# Editing a helical minibinder against a Crp/Fnr family regulator

The binder covers a mostly helical, largely hydrophobic surface of a Crp/Fnr family transcriptional regulator from Vulcanococcus limneticus. Leucine, isoleucine and alanine side chains run along this surface, with charged residues toward one end. The binder is a 63-residue minibinder with three helices.

Target sequence: MTLDALRTVEAFTDPSCVRELQAGETLFCEGDQGERLYGLLEGAIELRSASSPALERITAGHVFGAAALATGEHRRQVTAVALEPCRLLELGREEFLFALQETPMFALALIAGLEERLEQAKACGS

Starting binder: MEEEEEEESEEERERRYLISRILSDESAELLKLIADVLERNGGDEEIKEEFFRKLRRFIEYLR

Every structure and binding outcome here is a computational prediction, not a measurement. Each design is made from, and compared with, the template, meaning the best design so far. Edits always refer to the binder.

## 1. R21S and F51L

Following R21S and F51L, the complex shows greatly impaired predicted binding. In helix 1, Ser21 gives up the arginine's contact with target Val78. In helix 3, Phe51 spans target Ala107 and Ile111, whereas leucine reaches only Ile111. The smaller side chains may underfill the interface, though their effects cannot be separated. The template stays.

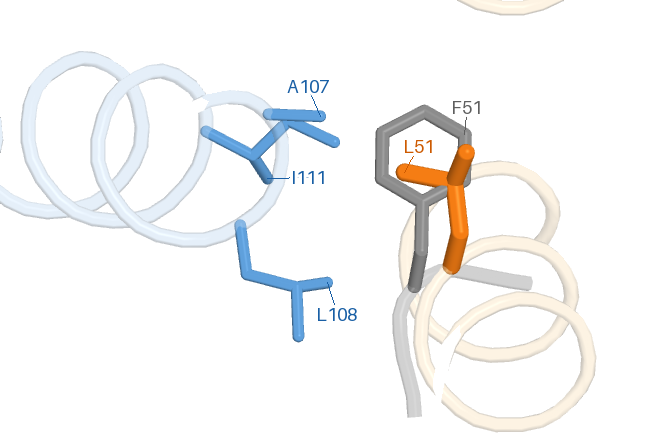
F51L beside target Ala107, Leu108 and Ile111, with the old side chain gray, the new one orange and target residues blue. Here and below, any dashes link polar atoms that lie close in one sampled model; some don't hold up in repeat predictions, and the text doesn't count them.

## 2. E11Y and R15F

E11Y with R15F is flagged for lower predicted affinity. In helix 1, Glu11 touches target Gly125, while Arg15 lies against target Ala121 and Lys122 and hydrogen-bonds to the Cys124 backbone. Neither aromatic replacement holds a contact, and the pose shifts. Rings seem poorly suited to this edge, and both edits are dropped.

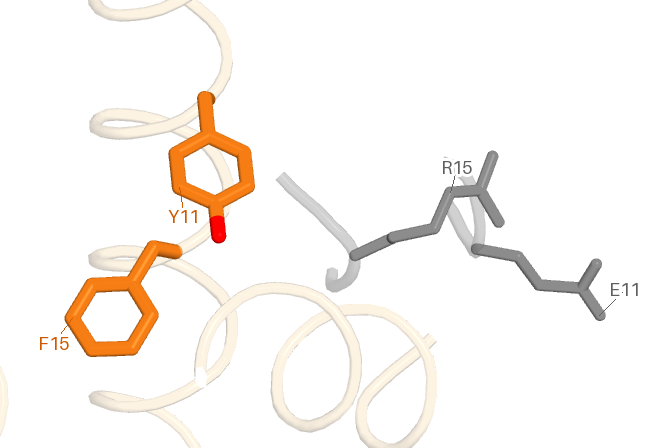
R15F and E11Y, with the old binder laid onto the new pose and no target residue close enough to draw.

## 3. L18I, I19D, R21A and I47Y

The L18I, I19D, R21A, I47Y variant is predicted to bind more weakly than the template. Binder position 18 loses target Ala54, position 19 loses Leu118, Ala121 and Lys122, and position 21 loses Val78. In helix 3, Tyr47 keeps the isoleucine's partners, target Pro104, Met105 and Leu108. The pose shifts, and the loosened helix 1 is a plausible cause of the decline.

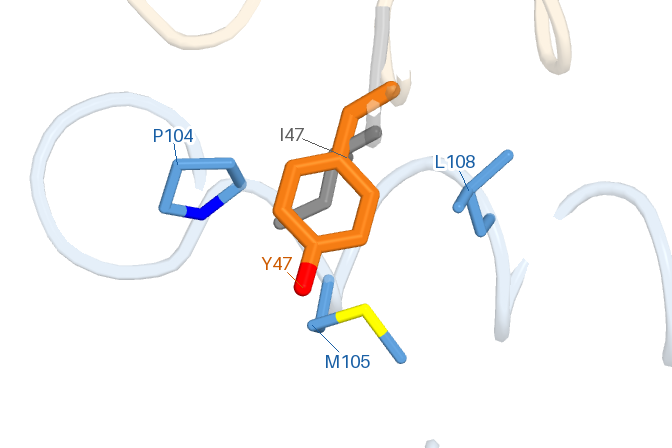
I47Y with target Pro104, Met105 and Leu108.

## 4. E29Y and V37I

From what the model says, E29Y with V37I likely diminishes binding. In helix 2, Glu29 only grazes target Ala70, while tyrosine rests on Ala67 and Ala70. Ile37 keeps target Leu100 and trades Gln101 for Leu97. These local changes look harmless and do not explain the result, although binder Arg15 loses its distant hydrogen bond. Neither edit is kept.

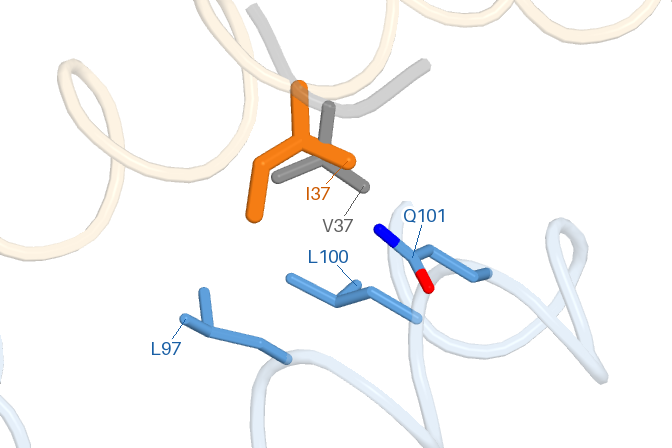
V37I with target Leu97, Leu100 and Gln101.

## 5. L31K and N41T

For L31K with N41T, the predicted effect on binding is strongly unfavorable, and the binder cannot be placed reliably. In the template, Leu31 of helix 2 sits against target Ile111 and Leu114, and loop residue Asn41 brushes target Gln101. Burying a charged lysine among those hydrophobic side chains would be costly, but the loop edit may also contribute.

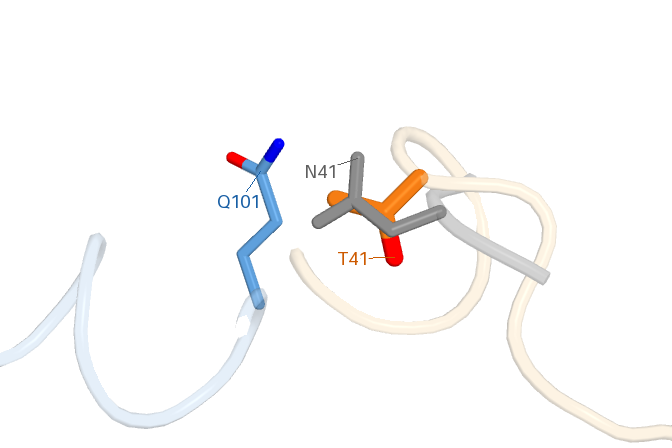
N41T near target Gln101.

## 6. I22Y, L33F, K54R and Y61R

Following I22Y, L33F, K54R and Y61R, the complex shows improved predicted binding, in a shifted pose. Leu33 touches target Phe96 and Leu97, and the broader phenylalanine adds Leu69 and Leu100. Tyr22 keeps target Leu118 and exchanges Arg117 for Lys122.

In helix 3, Arg54 preserves the lysine's salt bridge to target Glu115. Arg61 gives up the tyrosine's packing against target Leu118 and Lys122 but forms a salt bridge to Glu119. It also makes a backbone hydrogen bond with Lys122, whose like charge lies close. Fuller packing and charge pairing may both help, though no edit is isolated. This design becomes the template.

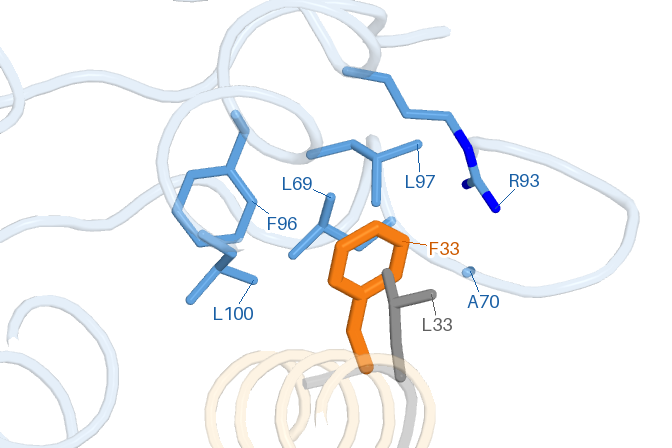
L33F among target Leu69, Ala70, Arg93, Phe96, Leu97 and Leu100.

## 7. I34M, E46R, F51L and L55A

The set I34M, E46R, F51L and L55A is flagged for a large fall in predicted affinity. Met34 keeps target Leu100, Ala107 and Leu110, and binder position 46 stays clear of the target. Leu51 retains target Ala107 and Ile111 and adds Leu108, while Ala55 scarcely reaches the Ile111 that leucine covers. Reduced bulk in helix 3 may weaken both the interface and the binder's core.

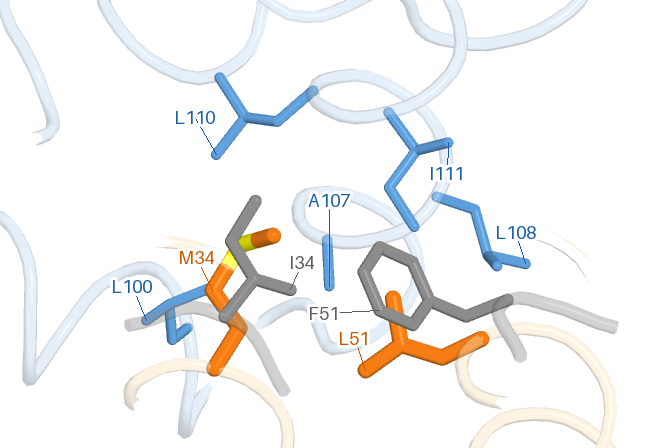
I34M and F51L with target Leu100, Ala107, Leu108, Leu110 and Ile111.

## 8. S27G, L30E, I34Y and F58Y

The S27G, L30E, I34Y, F58Y variant is expected to bind less well than the template. Gly27 loses target Leu114, and Glu30 leaves Phe96 and Leu114 for Ala66 and Ala67. Tyr34 swaps target Ala107 for Phe96, Tyr58 keeps its partners, and the pose shifts. A helix-destabilizing glycine and a charge facing hydrophobic surface are both plausible liabilities.

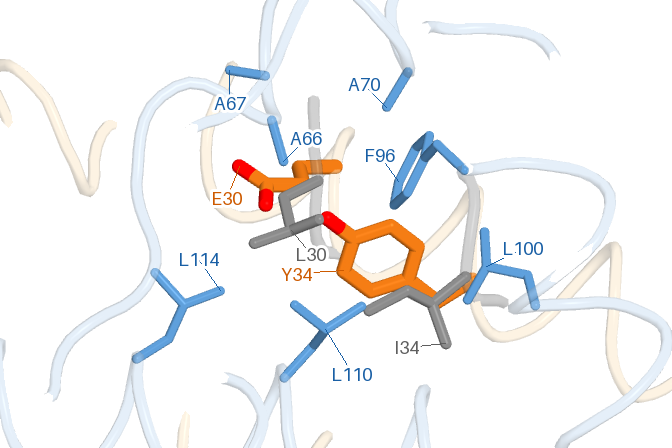
I34Y and L30E with target Ala66, Ala67, Ala70, Phe96, Leu100, Leu110 and Leu114.

## 9. N41T and I47W

According to the model, N41T with I47W likely diminishes binding sharply. Thr41 loses a faint contact with target Gln101. Ile47 nestles against target Pro104, Met105 and Leu108, but tryptophan touches only Pro104 and may be too bulky. N41T also appears in design 5, so a disturbed loop is another possibility.

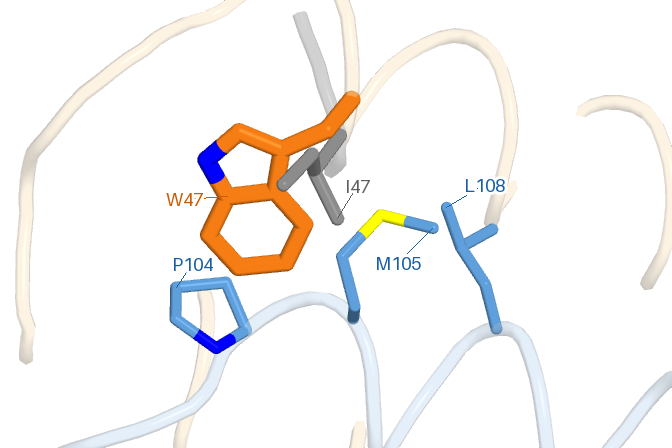
I47W with target Pro104, Met105 and Leu108.

## 10. L31Y, I34M, G43A and R61Y

L31Y, I34M, G43A and R61Y together have an unfavorable predicted effect. Tyr31 keeps target Ile111 and Leu114, Met34 adds Ile111, and loop residue Ala43 newly touches Pro104. Tyr61 replaces the salt bridge with packing against target Leu118, Glu119 and Lys122. The pose shifts and binder Ile47 loses target Leu108, so the added bulk may displace the helices. The template is unchanged.

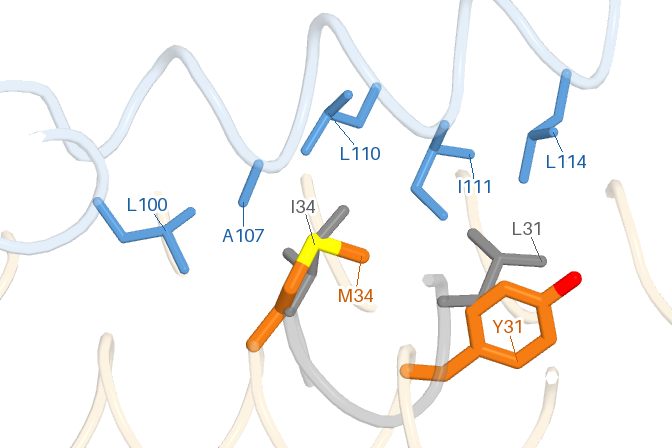
I34M and L31Y with target Leu100, Ala107, Leu110, Ile111 and Leu114.

## 11. L23V, D25N, F33H and F51Y

Following L23V, D25N, F33H and F51Y, modelled binding is impaired. Val23 moves from target Arg117 to Leu118, and Asn25 loses a light touch on Gln77. His33 keeps target Phe96 and gains Ala70 but leaves Leu69, Leu97 and Leu100. Tyr51 adds target Leu108, yet brings a hydroxyl into hydrophobic surroundings. Either more polar ring could be costly, and all these edits are dropped.

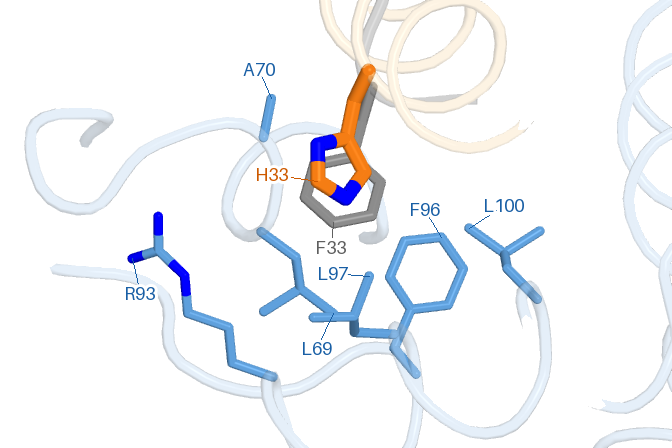
F33H with target Leu69, Ala70, Arg93, Phe96, Leu97 and Leu100.

## 12. F33Q and R61A

F33Q with R61A is flagged as roughly unchanged in predicted affinity. Gln33 only skims the phenylalanine's pocket, and Ala61 loses the salt bridge to target Glu119 while keeping the backbone hydrogen bond with Lys122. Binder Glu26 gains a salt bridge to target Arg117, which may compensate. Neither original side chain appears essential, so His33 is an uncertain explanation for design 11. The template stays.

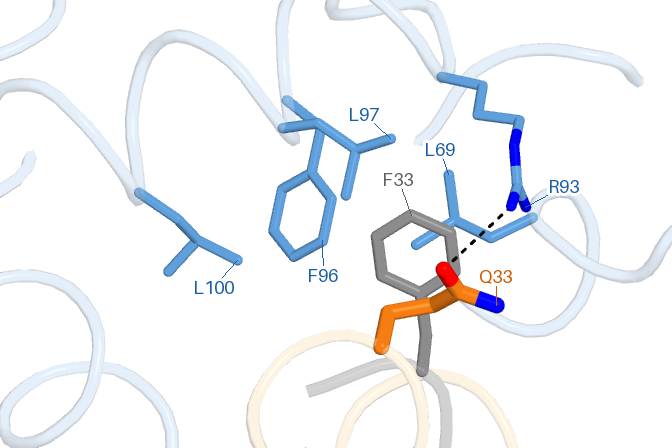
F33Q with target Leu69, Arg93, Phe96, Leu97 and Leu100.

## 13. R54N and F58Y

The R54N, F58Y variant is predicted to show weaker binding than the template. Asn54 still touches target Ile111 but, being neutral, loses the salt bridge to Glu115, which binder Arg57 takes up. Tyr58 keeps target Leu114, Glu115 and Leu118 and adds Ile111. Either the shorter side chain at 54 or the hydroxyl at 58 could be responsible.

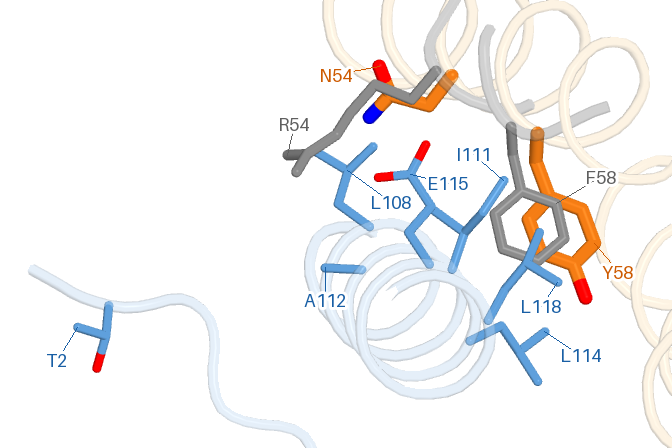
F58Y and R54N with target Thr2, Leu108, Ile111, Ala112, Leu114, Glu115 and Leu118.

## 14. R54Y and F58D

In the model, R54Y with F58D likely diminishes binding greatly, and no dependable pose emerges. Tyrosine cannot replace the arginine's charge pairing with target Glu115. Aspartate would put a negative charge near that same glutamate, where a ring had covered target Leu114 and Leu118. Repulsion and lost packing probably compound each other.

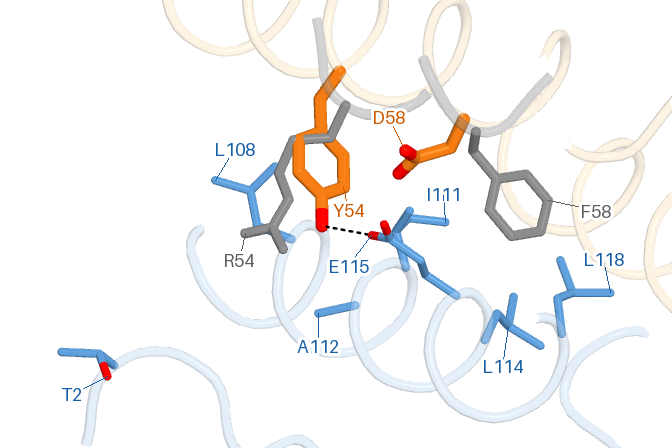
R54Y and F58D with target Thr2, Leu108, Ile111, Ala112, Leu114, Glu115 and Leu118.

## 15. Y22A and F51L

For Y22A with F51L, the predicted effect is strongly unfavorable, and the binder's placement is uncertain. The edits remove binder Tyr22's ring from target Leu118 and Lys122, and Phe51's ring from Ala107 and Ile111. Every design with F51L falls steeply, which casts suspicion on it, although it never appears alone.

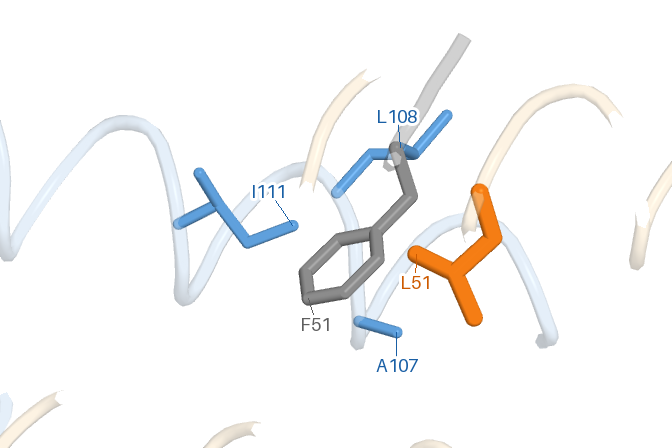
F51L with target Ala107, Leu108 and Ile111.

## 16. E4P and D25P

Following E4P and D25P, the complex shows improved predicted binding. Glu4, in the N-terminal loop, has no stable contact, and proline just reaches target Thr71. Pro25 brushes target Val78 as well as the Gln77 that aspartate grazes. Such faint contacts explain little. Proline suits the first turn of a helix and may stiffen the start of helix 2, and both edits remove negative charge. This design becomes the template.

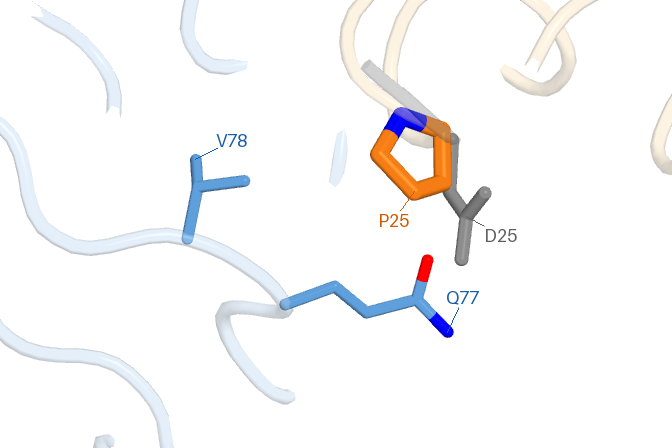
D25P beside target Gln77 and Val78.

## 17. E12Q and F58Y

E12Q with F58Y is flagged for reduced predicted affinity. Binder position 12 stays off the target, and Tyr58 keeps target Leu114, Glu115 and Leu118. Nearby, however, binder Tyr22 loses target Leu118 and Lys122, and binder Leu23 loses Arg117. The added hydroxyl may unsettle this cluster, though E12Q is not ruled out.

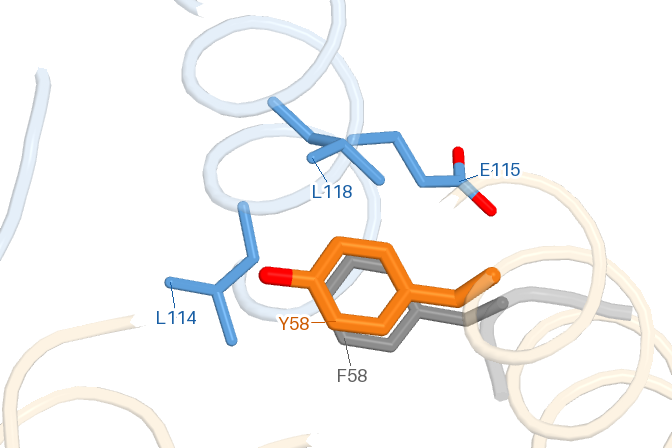
F58Y with target Leu114, Glu115 and Leu118.

## 18. G43A and F58Y

The G43A, F58Y variant is expected to bind far more weakly than the template. Ala43 gains target Pro104 and Tyr58 keeps its partners, but the pose shifts, and binder Leu23 leaves target Glu56 and Arg117. The pose also shifts with G43A in design 10, suggesting that this loop benefits from glycine's flexibility.

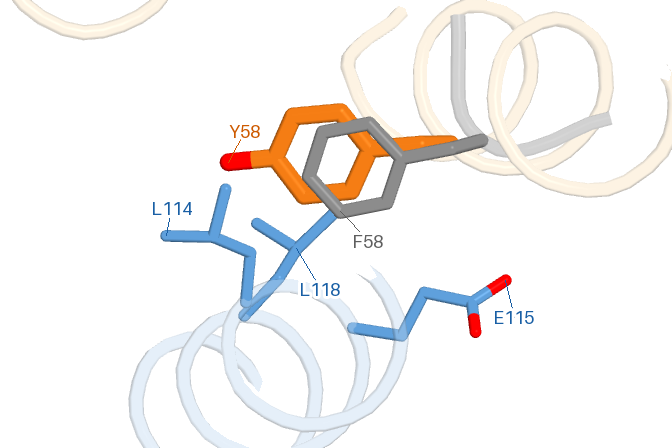
F58Y near target Leu114, Glu115 and Leu118.

## 19. E29H, L38K, R57V and F58Y

From what the model says, E29H, L38K, R57V and F58Y likely diminish binding substantially. His29 exchanges packing against target Ala66 and Ala70 for a hydrogen bond to Gln77. Lys38 keeps target Ala107, Val57 loses a marginal contact with Glu115, and Tyr58 retains its neighbors. A charge beside hydrophobic Ala107 may add to the suspected cost of Tyr58. None of these edits is kept.

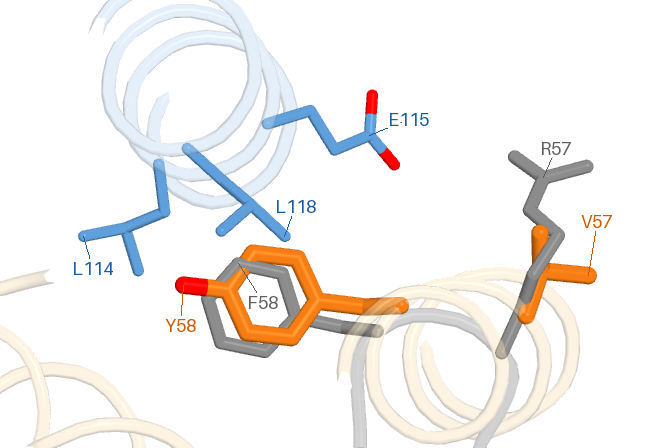
F58Y and R57V with target Leu114, Glu115 and Leu118.

## The best design

Design 16 is the best overall, carrying E4P, I22Y, D25P, L33F, K54R and Y61R. Its interface is modelled confidently, and its predicted binding is far better than that of the starting binder.

Final binder: MEEPEEEESEEERERRYLISRYLSPESAELLKFIADVLERNGGDEEIKEEFFRRLRRFIERLR

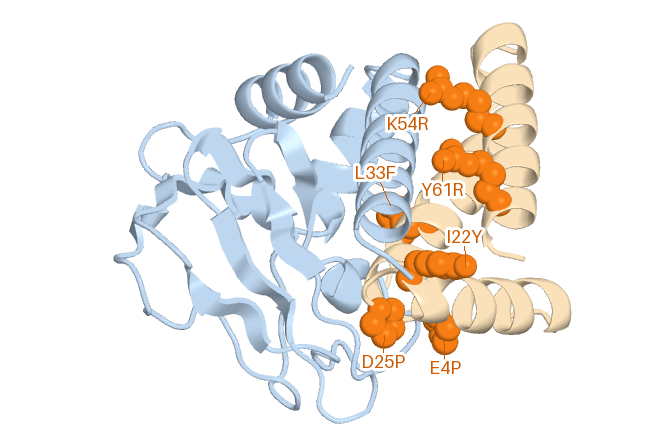
The final complex, with the target pale blue, the binder pale orange and side chains that differ from the start as orange spheres.

## What this target wants

The predictions favor a hydrophobic face built from helices 2 and 3. Binder Leu30, Leu31, Ile34, Val37 and Leu38 cover the target from Phe96 to Leu114, and binder Ile47 sits against target Pro104, Met105 and Leu108. Phenylalanine is favored at binder position 51, over target Ala107 and Ile111, and at 58, over Leu114 and Leu118. Phe33 fills its pocket well but appears replaceable.

At the edges, the predictions favor a long, positive side chain at binder position 54 to pair with target Glu115, and Tyr22 against target Leu118 and Lys122. They also favor prolines at 4 and 25, tested only together. Position 61 seems tolerant, and its final contact is through its backbone.

Designs fare worse in prediction when they put charges at binder positions 30, 31, 38 or 58, leucine at 51, tyrosine at 51 or 58, or large rings at 47, or when they replace loop residues Asn41 or Gly43. All of these edits come in combinations, so each individual warning remains an inference.